# Substitutions in a minibinder against an IclR-type HTH protein

The target is an HTH iclR-type domain-containing protein, or one domain of it: MTRPTSSAARVLRVLKALRGHTLRGLSNTELAKALGESPANITRYMDLLIEEGFATRYEDTGRFAPGIAFLQYAMATADELDRGAARIQELRARIGAHH

The starting design is a 72-residue minibinder: SIQEEIDLALLEELSDMMDYLGFLIEMTEGMMEEAQEGGMKEYGAFAKFTLKKLIKAYKHNEKVYNEIAASM

Folding the sequences together gives this model.
Amino acid sequence: MTRPTSSAARVLRVLKALRGHTLRGLSNTELAKALGESPANITRYMDLLIEEGFATRYEDTGRFAPGIAFLQYAMATADELDRGAARIQELRARIGAHH
Amino acid sequence: SIQEEIDLALLEELSDMMDYLGFLIEMTEGMMEEAQEGGMKEYGAFAKFTLKKLIKAYKHNEKVYNEIAASM
Repeated sequence: MTRPTSSAARVLRVLKALRGHTLRGLSNTELAKALGESPANITRYMDLLIEEGFATRYEDTGRFAPGIAFLQYAMATADELDRGAARIQELRARIGAHH
Repeated sequence: SIQEEIDLALLEELSDMMDYLGFLIEMTEGMMEEAQEGGMKEYGAFAKFTLKKLIKAYKHNEKVYNEIAASM
């Protein structure tokens, strides 16, 4: 089932576009062109990402880059999915013991 | 068989988790490398620590994936 692209999906696409651009970052114009979005929409999406700490704006250039909150979520996700692997292994062992 | 169906579902879940971890690894590695080269030492050190945890989690999921696949 295909859905129209939501504003949330567009915000996530902006975050993904920042991959590999930590030092210089990307400008509003570069993001708008890469994503097929208006500059006004890029500003709106970046404001959301910056408010949540997933992006930052460099004061000297005005360019955007990934923020510290991304690393915090990535670290928490690593811990969660490490435990997830152990849980899957345990569930399989329990299912096997029951047949 | 029912066991094969269960194992296939578990492998699919592990694959999804590994795909997600792979995305996070790529983003974090890029952040680490650029921050270190640009002199953002605190940011780079945190990215390096995060990357280590992500790789550990990826390898753990991969190990469980390979164990299940080998038993099928």

The binder lays two helices across a mostly helical site. On the target, a largely hydrophobic stripe runs from Phe70 and Leu71 through Leu81 to Ile88 and Ile95, bordered by the charges of Asp79, Asp82 and Arg92. At one end lies a loop spanning Arg19 to Leu23.

Every structure and effect on binding here comes from computation, not experiment. Each candidate is built from, and compared with, the best design so far, called the template.

1. The predicted binding call for E34D is no change. Glu34, on the binder's first helix, hydrogen-bonds to the target's backbone at His21, Thr22 and Leu23. The shorter aspartate keeps the first two bonds and meets Gly20, but gives up those to Leu23 and the Thr22 side chain. The template keeps glutamate.

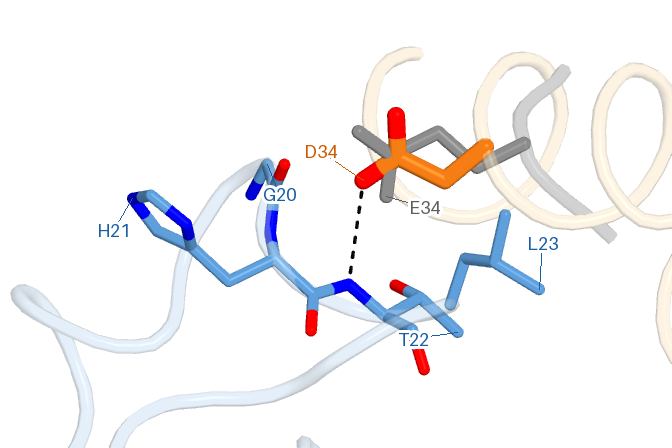
E34D beside target Gly20, His21, Thr22 and Leu23, with the old side chain gray, the new one orange and target residues blue. The close-ups each come from a single predicted structure, whose polar contacts are dashed; the description keeps to bonds found in a majority of the models.

2. As far as binding goes, M17R is predicted to be neutral. Met17, on the first helix, rests against target Leu81, Gly84 and Ile88. Arginine retains only Leu81, which suggests that the other contacts are dispensable. Methionine stays.

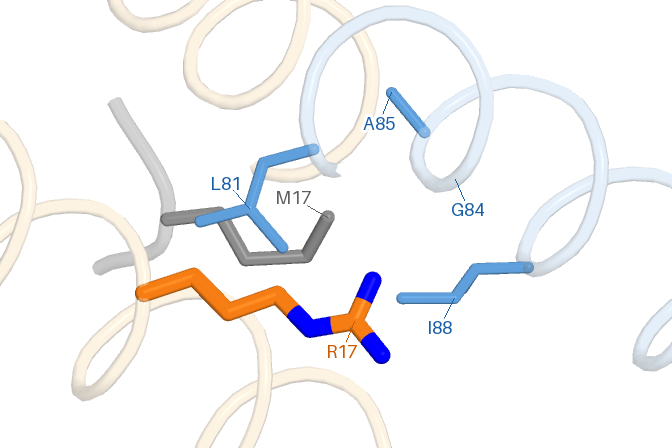
M17R with target Leu81, Gly84, Ala85 and Ile88.

3. The model's output for F46Q is essentially unaltered binding. Phe46, on the second helix, spreads over target Ile68, Leu71, Gln72 and Met75, whereas glutamine reaches only Leu71. The contacts do not explain why losing the ring costs so little. The template is unchanged.

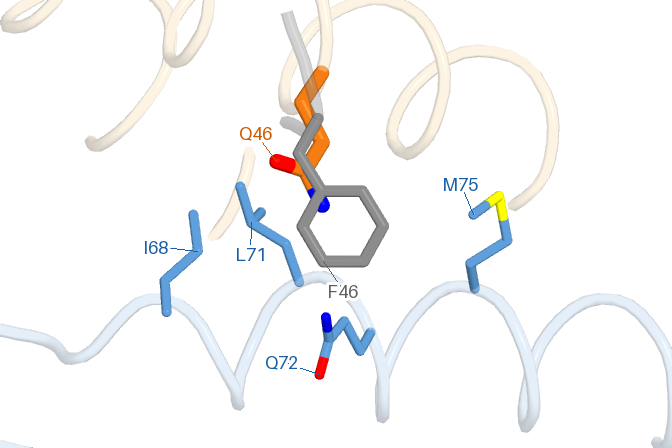
F46Q with target Ile68, Leu71, Gln72 and Met75.

4. For A35Y, the computed call is a gain in binding. Ala35, late in the first helix, only grazes target Leu23, while tyrosine lies against both Thr22 and Leu23. The ring probably covers loop surface that a methyl group leaves open. Elsewhere, binder Phe23 and Met27 pick up target Leu15 and Pro66, respectively, though binder Tyr43 leaves target Leu71. A35Y joins the template.

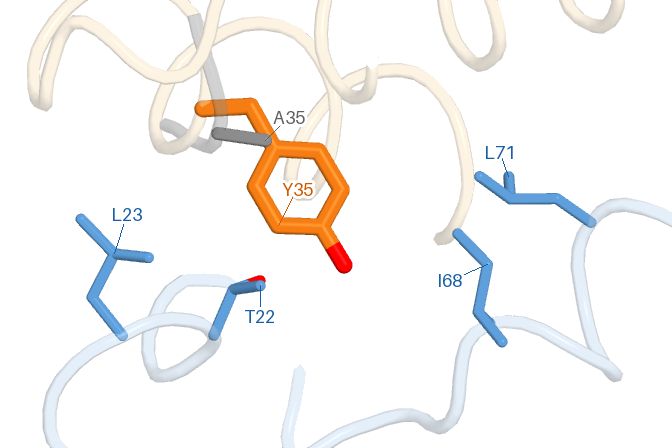
A35Y with target Thr22, Leu23, Ile68 and Leu71.

5. On the new template, M17R is again neutral for predicted binding. Methionine here touches target Leu81 and Gly84, and arginine keeps just Leu81, perhaps through the nonpolar stem of its side chain. It is not carried forward.

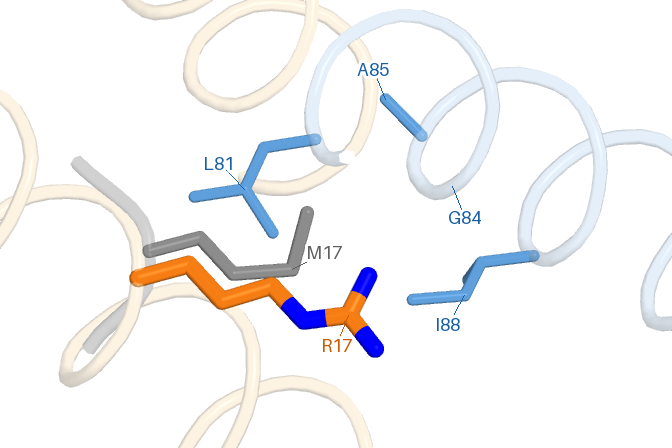
M17R near target Leu81, Gly84, Ala85 and Ile88.

6. Modelling M27R gives impaired binding. Met27, on the first helix, nestles among target Leu15, Arg19, Pro66 and Phe70, where arginine finds no lasting contact. Binder Glu34 and Tyr35 also lose part of their hold on the target loop. A positive charge probably suits neither the hydrophobic patch nor its neighbour Arg19, and methionine stays.

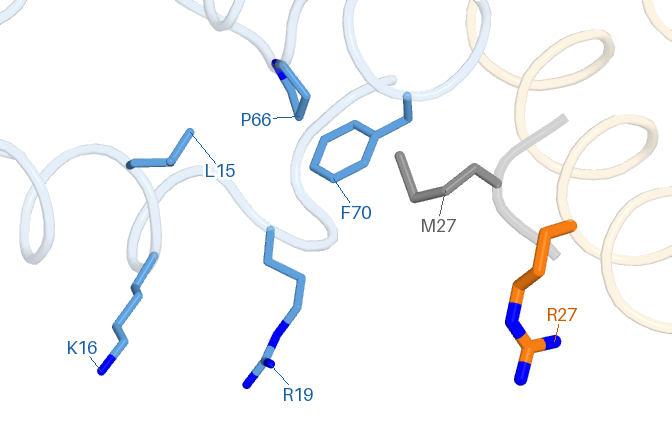
M27R with target Leu15, Lys16, Arg19, Pro66 and Phe70.

7. The binding prediction for E26F is a gain. In the template, Glu26 on the first helix hydrogen-bonds through its own backbone to target Arg19. Phenylalanine preserves that bond and also settles against the arginine. Aromatic rings pair well with arginine's flat, charged end, a plausible source of the benefit. The template now carries E26F+A35Y.

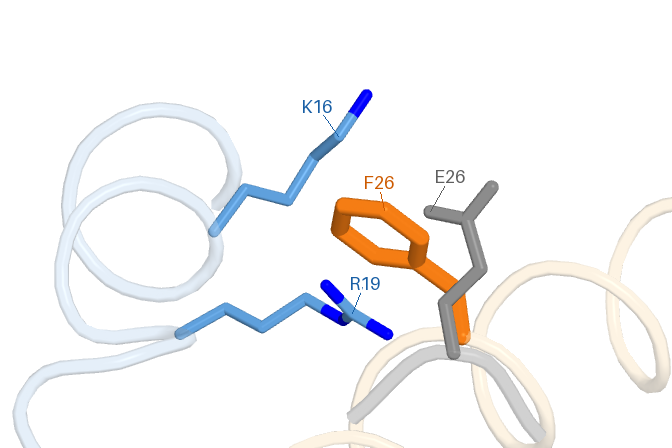
E26F with target Lys16 and Arg19.

8. In this setting, E34D is expected to benefit binding. Aspartate keeps glutamate's hydrogen bonds to the target's His21 and Thr22 backbone and to the Thr22 side chain. New contacts appear elsewhere: binder Leu24, Tyr35 and Met40 meet target Tyr73, Ile68 and Leu23, respectively. The shorter side chain may let the binder sit closer, but its neutral result in candidate 1 suggests that this depends on the surrounding sequence. The template becomes E26F+E34D+A35Y.

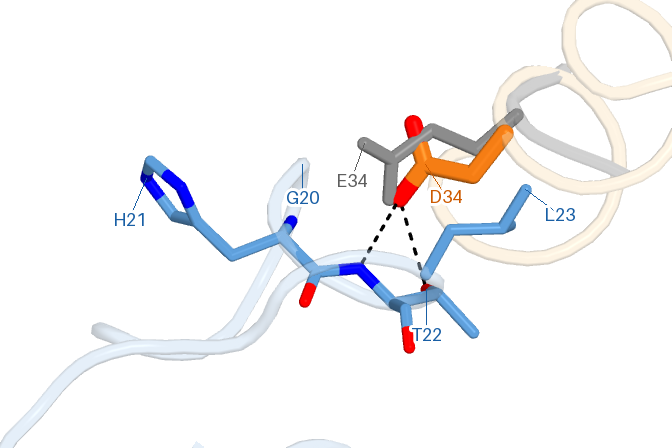
E34D near target Gly20, His21, Thr22 and Leu23.

9. The model's output for A57I is severely impaired binding. Ala57, on the second helix, faces target Ala78 and Asp82. Isoleucine adds Leu81, but binder Tyr35, Thr50 and Leu54 lose target Ile68, Leu71 and Ala74, respectively. The branched side chain probably wedges closely fitted helices apart. Alanine stays.

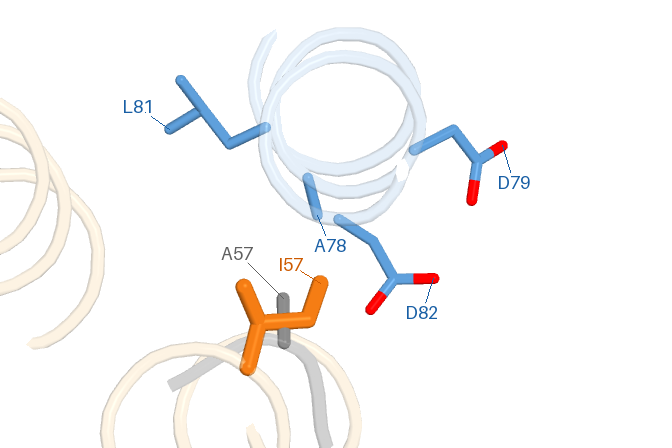
A57I with target Ala78, Asp79, Leu81 and Asp82.

10. The computed binding call for V64L is no change. Val64, on the second helix, touches target Ala85 and Gln89, and leucine extends to Ile88 as well. Binder Ile6, Glu13 and Met17 each shed contact with the target, which may offset the addition. The template keeps valine.

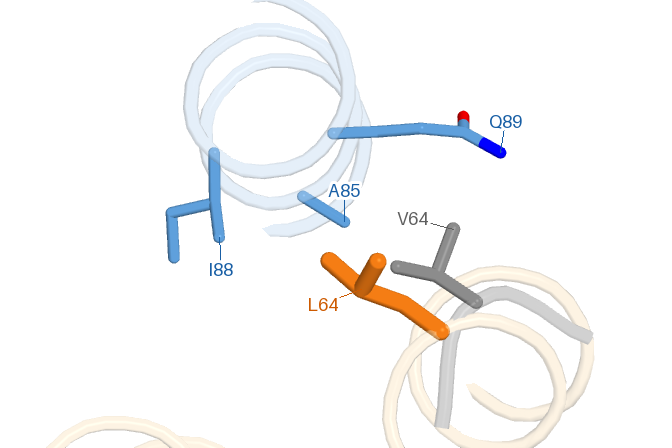
V64L with target Ala85, Ile88 and Gln89.

11. As far as predicted binding goes, I68W is neutral. The binder's Ile68, near the end of the second helix, leans on target Arg92, and tryptophan also reaches Ile88 and Leu91. This looks like an even trade, since the losses include the salt bridge from binder Asp7 to target Arg92. Isoleucine remains.

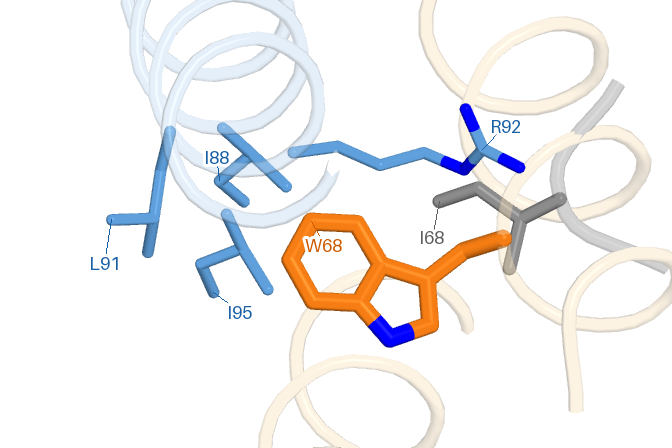
I68W with target Ile88, Leu91, Arg92 and Ile95.

12. Modelling H60K leaves binding about the same. His60, on the second helix, hydrogen-bonds to the backbone and side chain of target Asp82 and touches Ala85 and Ala86. Lysine loses those bonds and Ala86, but forms a salt bridge to Asp82 that may compensate. The template keeps histidine.

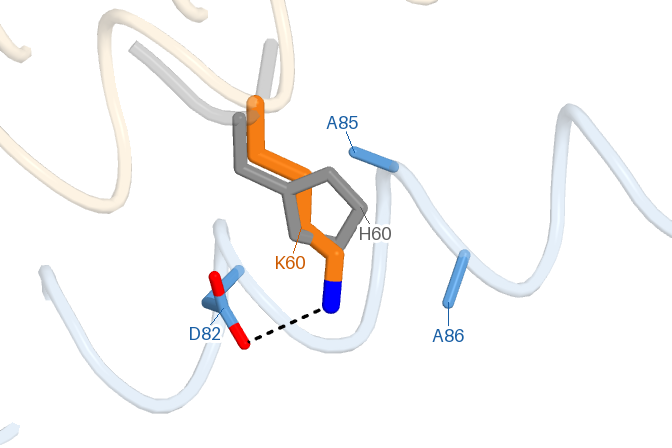
H60K with target Asp82, Ala85 and Ala86.

13. For A57R, the predicted call is a large loss of binding. Arginine forms a salt bridge with target Asp82 but forfeits alanine's contact with Ala78. On the first helix, binder Glu13 and Leu14 lose target Ile88, and binder Met17 loses target Gly84. Taken with A57I, this points to a shortage of room that even a complementary charge cannot overcome. Alanine is retained.

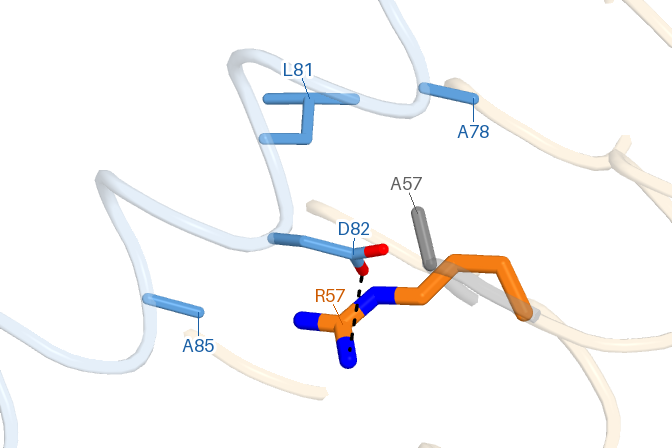
A57R with target Ala78, Leu81, Asp82 and Ala85.

14. L10F is expected to be neutral for binding. Leu10, early in the first helix, sits against target Ile88 and Arg92. Phenylalanine has the same partners, so either hydrophobic side chain seems adequate. Leucine stays.

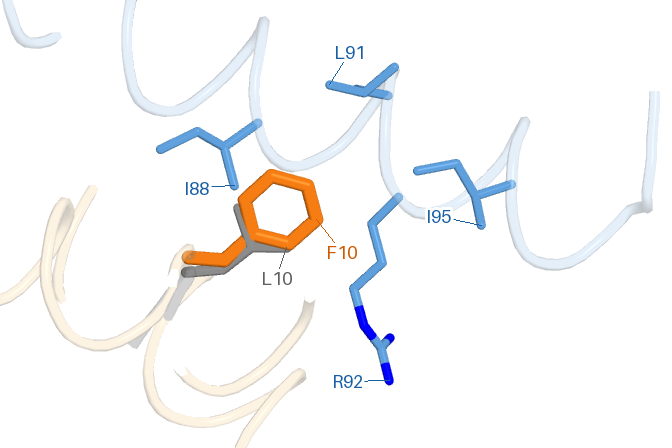
L10F with target Ile88, Leu91, Arg92 and Ile95.

15. The model returns essentially unaltered binding for M40E. Met40, in the loop between the binder's helices, contacts target Leu23, which glutamate only brushes. This peripheral contact appears to matter little, although a new salt bridge from binder Lys56 to target Asp82 could mask a cost. The template is unchanged.

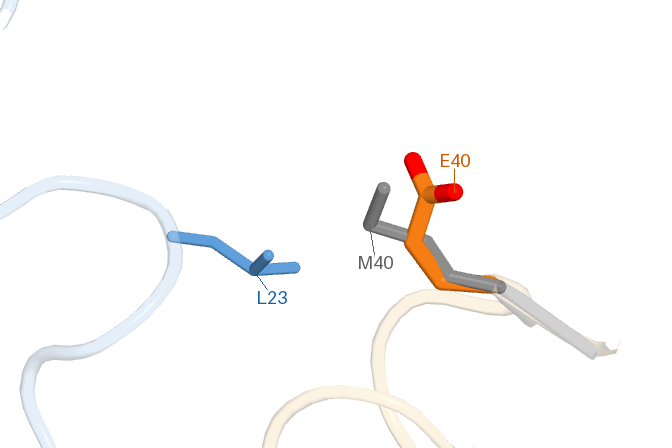
M40E with target Leu23.

16. The binding prediction for L21N is no change. Leu21, midway along the first helix, meets target Leu81. Asparagine is polar but similarly shaped, which may be why it maintains the contact. Leucine is kept.

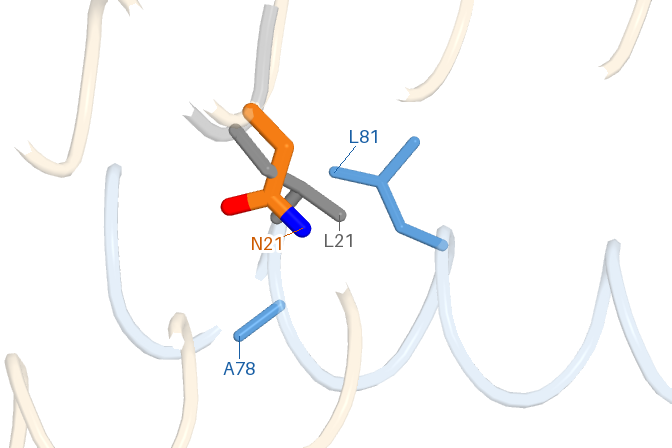
L21N with target Ala78 and Leu81.

17. In terms of computed binding, I6T is neutral. Ile6, near the binder's N terminus, touches target Ile95, which the smaller threonine scarcely reaches. This edge of the site probably contributes little, and isoleucine stays.

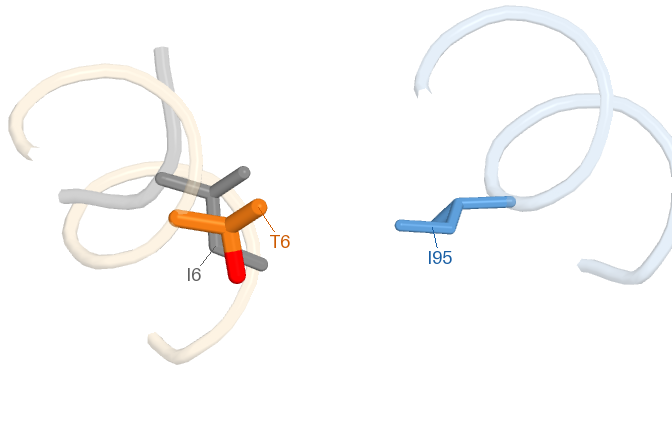
I6T with target Ile95.

The best design overall is candidate 8, E26F+E34D+A35Y, which has a confidently modelled interface and is predicted to bind far better than the start: SIQEEIDLALLEELSDMMDYLGFLIFMTEGMMEDYQEGGMKEYGAFAKFTLKKLIKAYKHNEKVYNEIAASM

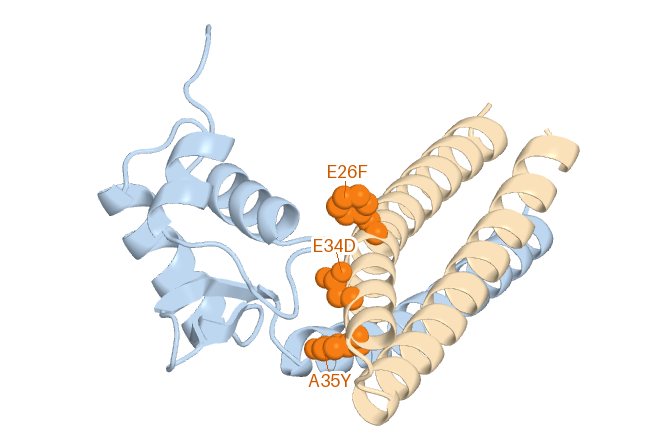
The final complex, with the target pale blue, the binder pale orange and the side chains of E26F+E34D+A35Y as orange spheres.

The predictions favor a binder that fits closely around the target's Arg19 to Leu23 loop. That means an aromatic ring at binder position 26 against target Arg19, a tyrosine at 35 over Thr22 and Leu23 and, with those in place, a short hydrogen-bonding aspartate at 34. Next to them, position 27 does better with a hydrophobic methionine than with arginine.

Along the target's helical stripe, binder Leu24, Met31, Thr50 and Leu54 supply nonpolar contact in the model, though none was varied. At position 60, either histidine or lysine can partner target Asp82. Binder positions 6, 10, 17, 21, 40, 46, 64 and 68 tolerate the single substitutions tried without a predicted gain. The things to avoid, on these predictions, are a positive charge at 27 and, above all, bulk at 57, where a small alanine appears to let the helices lie close.